Fitting a nanobody to an archaeal nucleotidyl transferase domain

How does a binder bury greasy side chains on a surface that also carries charges and exposed backbone? Covering nonpolar groups pays, but any polar group stripped of water needs a new partner. That is the problem posed by our target, an archaeal protein containing a polymerase nucleotidyl transferase domain, of which this sequence may be just one domain.

Target: MVRFSILFKNENLSKIIEFFLQNPSVELNQTELGRKLKMSKMTIIKWLSFLAKKEIINIKKMEVSNLCSLNKGKPLVKQLKILNNLMDVEELEDKFRDLSVNIQIYMYGSAARGEDVEDSDVDLLVVSDYLNSGGRAVSKKRPREVAGDRIISEIGELSKKIRREIKPVFFTSSEWINMEKNDKAFYERVEKDKIEILKLRWI

Starting nanobody: EVQLVESGGGLVQAGGSLGLSCSASGLTFRFYEHGWYRQAPGKQREFVARIDYFGNTDYADTVKGRFTISRDNAKNTVYLQMNSLKPEDTAVYYCSSRQGDAPDYWGQGTLVTVSS

Co-folded model of the target and the binder:
């Protein structure tokens, strides 16, 4: 039986799982993995054997050493990849909590399908009718905050923090709806893949 | 509906200067990367310059030091200042706007002719 309490029951086990989810294309031997994670050979062998039995990783037996990699073909592993990708961008909600505009952010593309690799972009769809609500004070008593520049800056900082390129696209609701006419294949692929990350509203 | 409208093309002597403008409507201009491409008769369209929404610029090697791209987000306009023009700069110049994996938008183009 595979449950969160079983997969994440030990800090070293969790670090090994995280390493492979963040390095889905990597294939390395047990000695190098232990060196990268600063874990003893006994610890590495124990947890790699456990993860191999659960089919989370593959172990390829070689004449000199065993090579370990993420079992990307397993549906459960694909879902763990998606969860890991959502965790990478989770703090955007806290970063944007005080924005004074309605905004919806979705993840799409390979990261949303759990098919991303190390150099894949994290694709975000940002939809808001107020991205360019623009340059004009609401009442002359208080200038409107420029939400668009803030959003770009915080995404850029997060991209550096997680060491992954985050690639946002920004649309008003009407611009996004019109995309169905402009490029139906792109629109439908994004709509099929998208996962809501956050929804902020004034109301 | 998205529209990109180029202007400022025309005839200019070699060594001269010309400024192109591209006015955008129907899109949220500030979040697009904007660029200029050109197509000489009988040739494929080639990259000239681009400017991202942070203001970072990139240029084709053939125009570096002579051409300058800029943007004015308040006017929804992207510019291409072309200095030290050469006959080989003769082309139809196209404005483009793009975001990530979304489709590119293109203008109709403006003709620039550089005479000897």
């Amino acid at each position: 039986m595979v449950r969160f309490s079983i997969l994440f029951k030990n800090e070293n086990l969790s670090k090994i799982i995280e390493f492979f989810l963040q390095n889905p294309s990597v294939e390395l031997n047990q000695t190098e993995l232990g060196r990268k994670l600063k874990m003893s050979k006994m610890t590495i062998i124990k947890w790699l054997s456990f993860l191999a039995k659960k089919e989370i990783i593959n172990i390829k037996k070689m004449e000199v050493s065993n090579l370990c990699s993420l079992n990307k073909g397993k549906p459960l592993v694909k879902q763990l990849k998606i969860l890991n990708n959502l965790m990478d961008v989770e703090e955007l909600e806290d970063k944007f909590r005080d924005l004074s505009v309605n905004i919806q952010i979705y993840m799409y593309g390979s990261a949303a399908r759990g098919e991303d690799v190390e150099d894949s972009d994290v694709d975000l769809l940002v939809v808001s009718d107020y991205l360019n609500s623009g340059g004009r004070a609401v009442s002359k008593k208080r200038p409107r905050e420029v939400a668009g520049d803030r959003i770009i800056s915080e995404i850029g900082e997060l991209s550096k923090k997680i060491r992954r390129e985050i690639k946002p696209v920004f649309f008003t609701s009407s611009e996004w709806i019109n995309m169905e006419k402009n490029d139906k294949a792109f629109y439908e692929r994004v709509e099929k893949d998208k996962i809501e990350i956050l929804k902020l509203r004034w109301i | 509906e998205v529209q990109l409208v180029e202007s400022g093309g025309g005839l200019v002597q070699a060594g001269g200067s010309l400024g192109l403008s591209c006015s955008a409507s129907g899109l949220t201009f500030r979040f697009y990367e904007h660029g200029w491409y050109r197509q000489a008769p009988g040739k494929q369209r080639e990259f000239v310059a681009r400017i991202d929404y942070f203001g970072n610029t990139d240029y084709a090697d053939t125009v570096k030091g002579r051409f300058t791209i800029s943007r004015d987000n308040a006017k929804n306009t992207v510019y291409l200042q072309m200095n030290s023009l050469k006959p080989e700069d003769t082309a139809v110049y196209y404005c483009s706007s793009r975001q990530g994996d979304a489709p590119d938008y293109w203008g109709q183009g403006t003709l620039v002719t550089v005479s000897s």

Numbering runs sequentially along each chain, not by an antibody scheme. All structures and outcomes here are computed, and no affinity is measured. Substitutions are in the binder, and each candidate is compared with the current lead, initially the starting nanobody, which has no reliably modelled pose.

What do L27I and Y32L do in CDR1, where neither original residue has a known partner?

Prediction: The candidate scores below the start. Branching one side chain differently and removing an aromatic ring from the other leaves the pose unresolved.

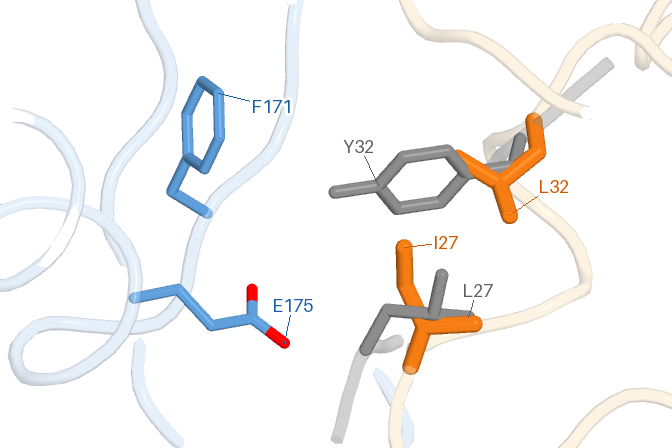
L27I and Y32L near target F171 and E175, with old side chains gray, new ones orange and target residues blue. Dashes in these pictures mark polar contacts in a single prediction; a bond that most other predictions lack is treated as absent in the text.

How about F29Y in CDR1 with Y53D in CDR2, again with no established contacts?

Prediction: A loss is predicted. The added hydroxyl and acid yield no dependable placement, so contacts cannot explain it.

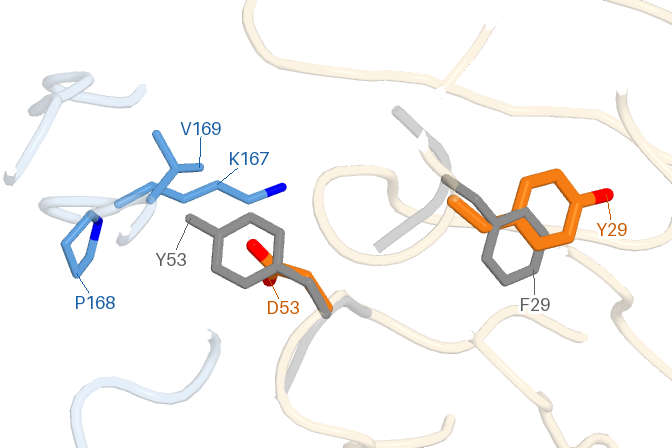
F29Y and Y53D with target K167, P168 and V169, the old binder overlaid on the new pose.

Suppose F29Y comes with L27R, putting a positive charge in place of the unplaced leucine?

Prediction: This more polar CDR1 is computed to be unfavorable, and its position remains uncertain.

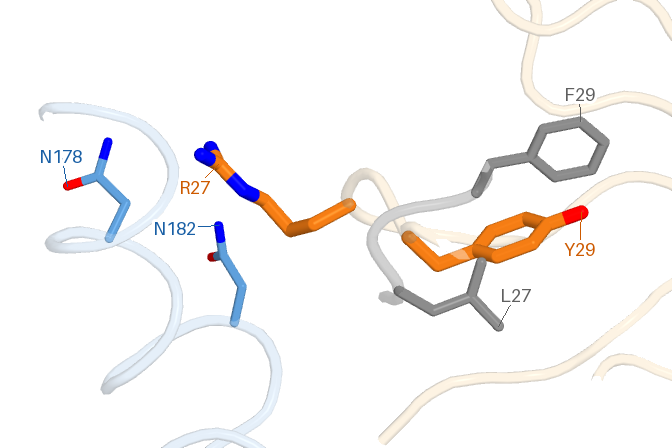
L27R and F29Y with target N178 and N182, the old binder overlaid on the new pose.

What if two aromatics without known partners become leucines, through F31L in CDR1 and Y53L in CDR2?

Prediction: The pair scores below the start. Both positions stay nonpolar, but there is no trustworthy interface to interpret.

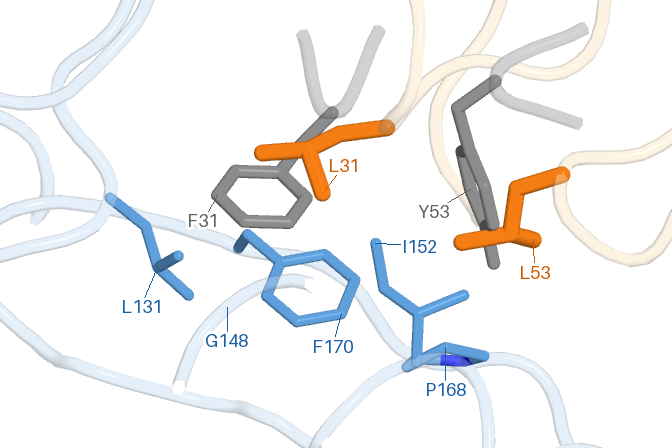
F31L and Y53L with target L131, I152, P168 and F170.

And if F31R accompanies Y105M in CDR3, replacing rings that likewise have no defined contacts?

Prediction: Binding is predicted to weaken. The model again fails to settle, and the starting nanobody remains the current lead.

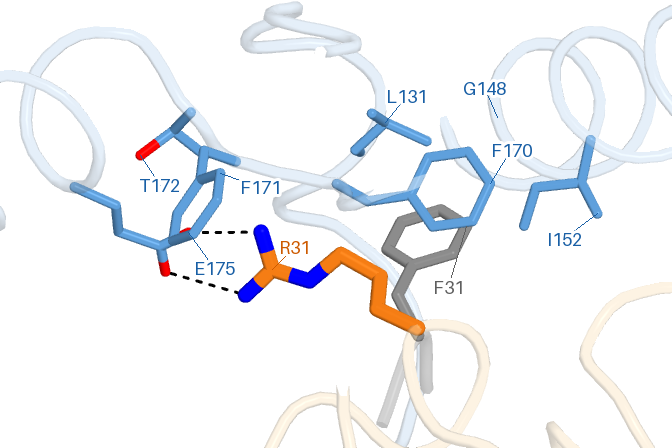
F31R with target L131, I152, F170 and E175.

What happens with L27N and Y53M, a small amide and a flexible thioether at two positions still lacking partners?

Prediction: The candidate scores above the start, and both substitutions carry forward. A pose emerges, with a backbone hydrogen bond linking binder N27 to target N132, and binder M53 lying against target I152, P168 and F170. Methionine may mold itself to that nonpolar patch, though the credit cannot be divided between the two changes.

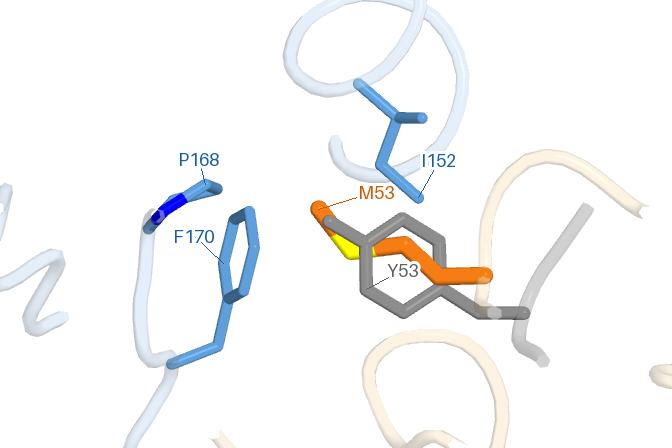
Y53M with target I152, P168 and F170.

Binder F31 now rests against target L131, G148, I152 and F170, while Q99 in CDR3 touches target V169 and F170 and hydrogen-bonds to the F170 backbone. What follows from F31L with Q99R?

Prediction: A large loss is predicted, and the pose dissolves. Leucine may cover too little of the patch, or arginine may fit poorly where the amide meets the strand.

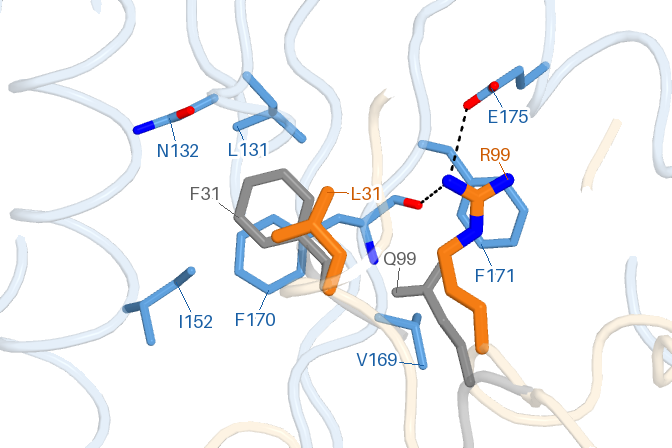
F31L and Q99R with target L131, I152, V169, F170 and E175.

What about N27L with H34R in CDR1, where N27 has its bond to target N132 and H34 has no consistent partner?

Prediction: This scores far below the current lead, with no reliable placement. Backbone bonding does not require asparagine, so arginine might instead be disturbing the binder's own structure, but the contacts do not tell us.

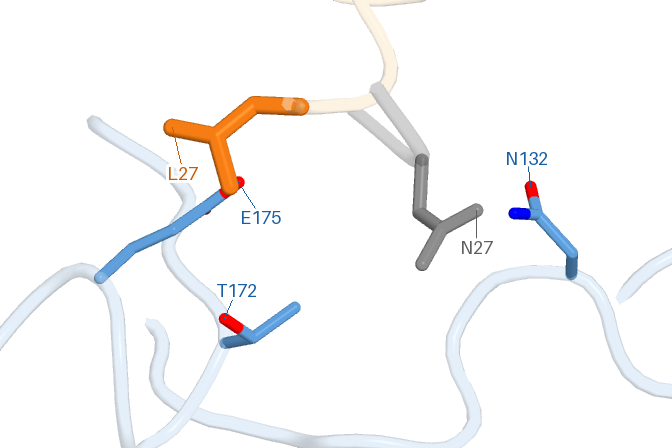
N27L with target N132, T172 and E175, the variant overlaid on the earlier pose.

In CDR3, D101 and A102 both lean on target F186. How do D101P and A102K fare?

Prediction: They are computed to be favorable and join the current lead. Binder P101 meets target V169, F171 and F186, while K102 touches F171, hydrogen-bonds to the F170 backbone and forms a salt bridge with E175. Proline plausibly suits these nonpolar neighbors better than an acid, and lysine complements the glutamate.

The binder also moves. Its R30 gains contact with target I152, and its F54 with I155 and G156, while N27 loses its hydrogen bond and P103 leaves target M179 and D183.

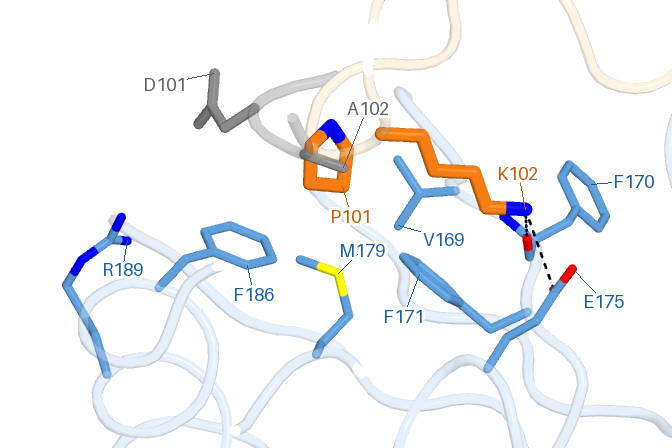
D101P and A102K with target V169, F170, F171, E175 and F186.

Binder R30 in CDR1 touches target G148, D149 and I152 and pairs with the D149 charge, whereas D104 in CDR3 has no lasting contact. What do R30K and D104R bring?

Prediction: Binding is predicted to strengthen, and both are kept. K30 retains the salt bridge and the I152 contact, and R104 only grazes target N182. As the binder resettles, Q99 trades its packing against target V169 and F170 for F171 and a hydrogen bond to E175, and P101 leaves V169. Swapping an acid for a base may suit this acidic neighborhood, although neither substitution is tested alone.

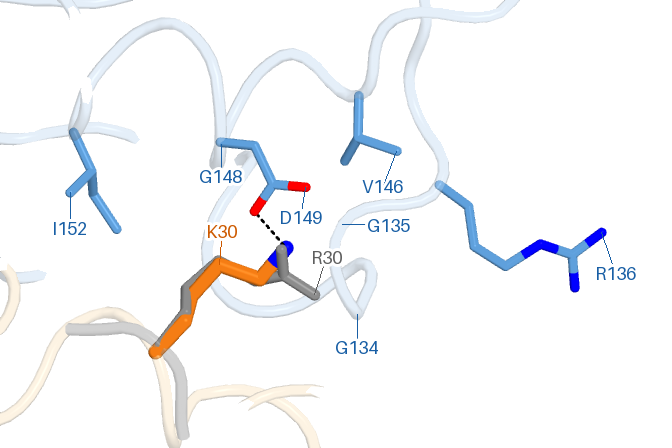
R30K with target G148, D149 and I152.

Binder N27 now just brushes target N132, and Q99 touches F171 while hydrogen-bonding to E175 and the F170 backbone. What comes of N27L with Q99W?

Prediction: The candidate scores below the current lead. L27 finds no stable partner, and W99 spreads across target V169, F171, M179 and F186 without glutamine's hydrogen bonds. In the altered pose, binder K30 bonds to the target E145 backbone and R104 pairs with D183. Even these additions apparently fail to repay the lost polar bonds.

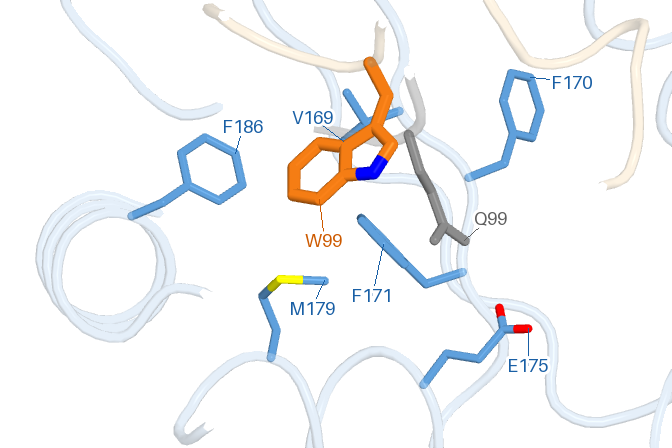
Q99W with target V169, F170, F171, E175, M179 and F186.

What of Y32K with F54L, given that Y32 merely skims target E175 and F54 in CDR2 covers I152, I155, G156 and P168?

Prediction: The pair is computed to be strongly unfavorable. K32 makes no persistent contact, L54 keeps the helix residues but misses P168, and binder M53 loses target I152. Leucine may be too small to span helix and strand, though lysine could share the blame.

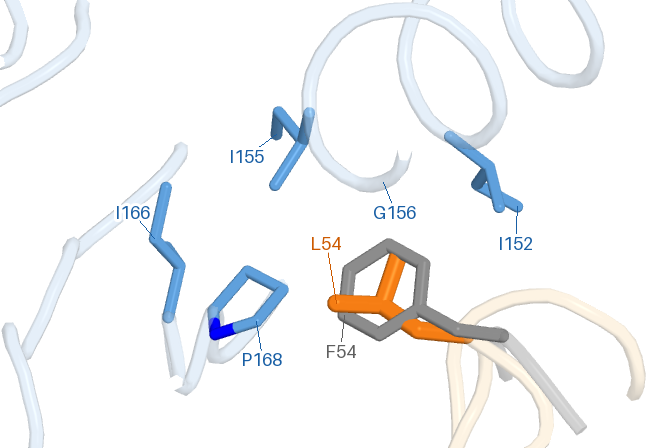
F54L with target I152, I155, G156 and P168.

With F31 against target L131, G148, I152 and F170, and P101 against F186, how do F31V and P101I compare?

Prediction: Binding is predicted to weaken greatly. V31 reaches only F170, while I101 still touches F186. The shrunken contact at position 31 is the likelier cause, although losing proline's rigidity may also matter.

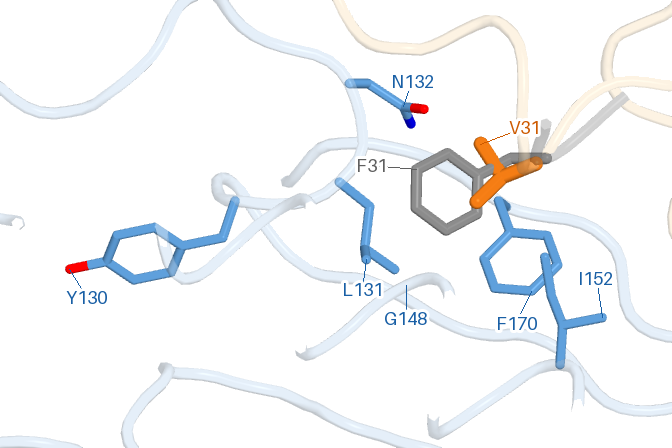
F31V with target L131, G148, I152 and F170.

Suppose F54V replaces the ring spanning target I152, I155, G156 and P168, while G100F adds one in CDR3, where glycine lightly touches V169 and F171?

Prediction: The result scores far below the current lead and has no credible pose. Valine probably leaves a gap, and position 100 may lack room for a ring.

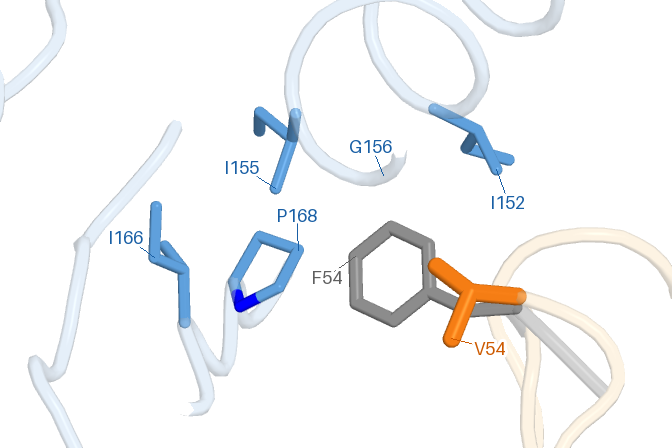
F54V with target I152, I155, G156 and P168.

Binder M53 and F54 share target I152 and P168, with M53 also reaching F170 and F54 reaching I155 and G156. What do M53R and F54M do?

Prediction: The predicted loss is large, and the placement becomes uncertain. Arginine would bring charge into a nonpolar patch, and methionine lacks the ring's broad face.

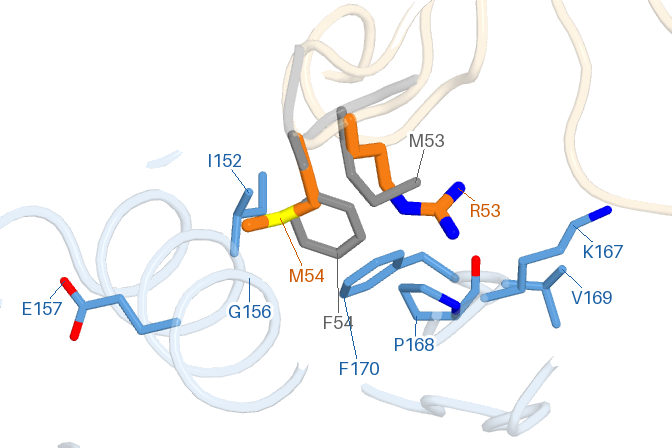
M53R and F54M with target I152, G156, P168 and F170, the variant overlaid on the earlier pose.

What if F31R and P101N put polar groups where F31 meets target L131, G148, I152 and F170 and P101 meets F186?

Prediction: This is computed to be highly unfavorable, with no settled pose. The cost of removing water from polar groups at two greasy spots is a plausible reason.

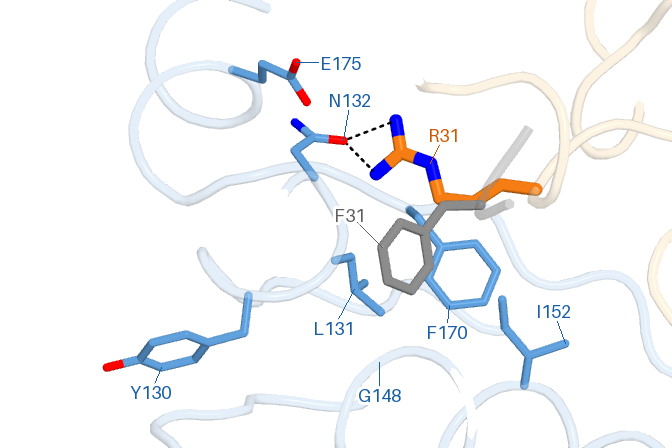
F31R with target L131, G148, I152 and F170.

The best design overall therefore carries L27N, R30K, Y53M, D101P, A102K and D104R. It scores far above the start, and its predicted interface is moderately confident.

Final nanobody: EVQLVESGGGLVQAGGSLGLSCSASGNTFKFYEHGWYRQAPGKQREFVARIDMFGNTDYADTVKGRFTISRDNAKNTVYLQMNSLKPEDTAVYYCSSRQGPKPRYWGQGTLVTVSS

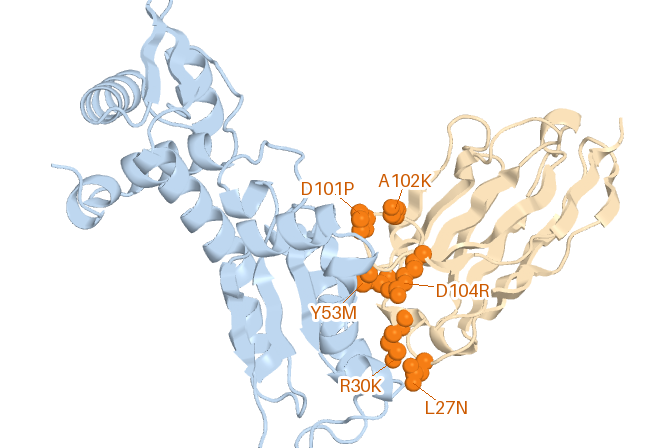
The final complex, target pale blue and binder pale orange, with side chains that differ from the start as orange spheres.

So what does this target want? The predictions favor a nonpolar core of binder F31, M53 and F54, covering target L131, I152, I155, P168 and F170, with broad rings at 31 and 54 and a flexible, uncharged chain at 53. Around it they favor a positive residue at 30 for target D149, glutamine at 99 for E175 and the F170 backbone, and proline at 101 against F186. Binder K102 and R104 arrive with predicted gains but are not among the main final contacts, and binder D52 sits near the like charge of target E165, a possible liability left untested.

The predictions disfavor shrinking either ring, putting charge into the core, and exchanging the hydrogen bonds at 99 for bulk. Because the substitutions all come in pairs, each of these preferences remains an inference.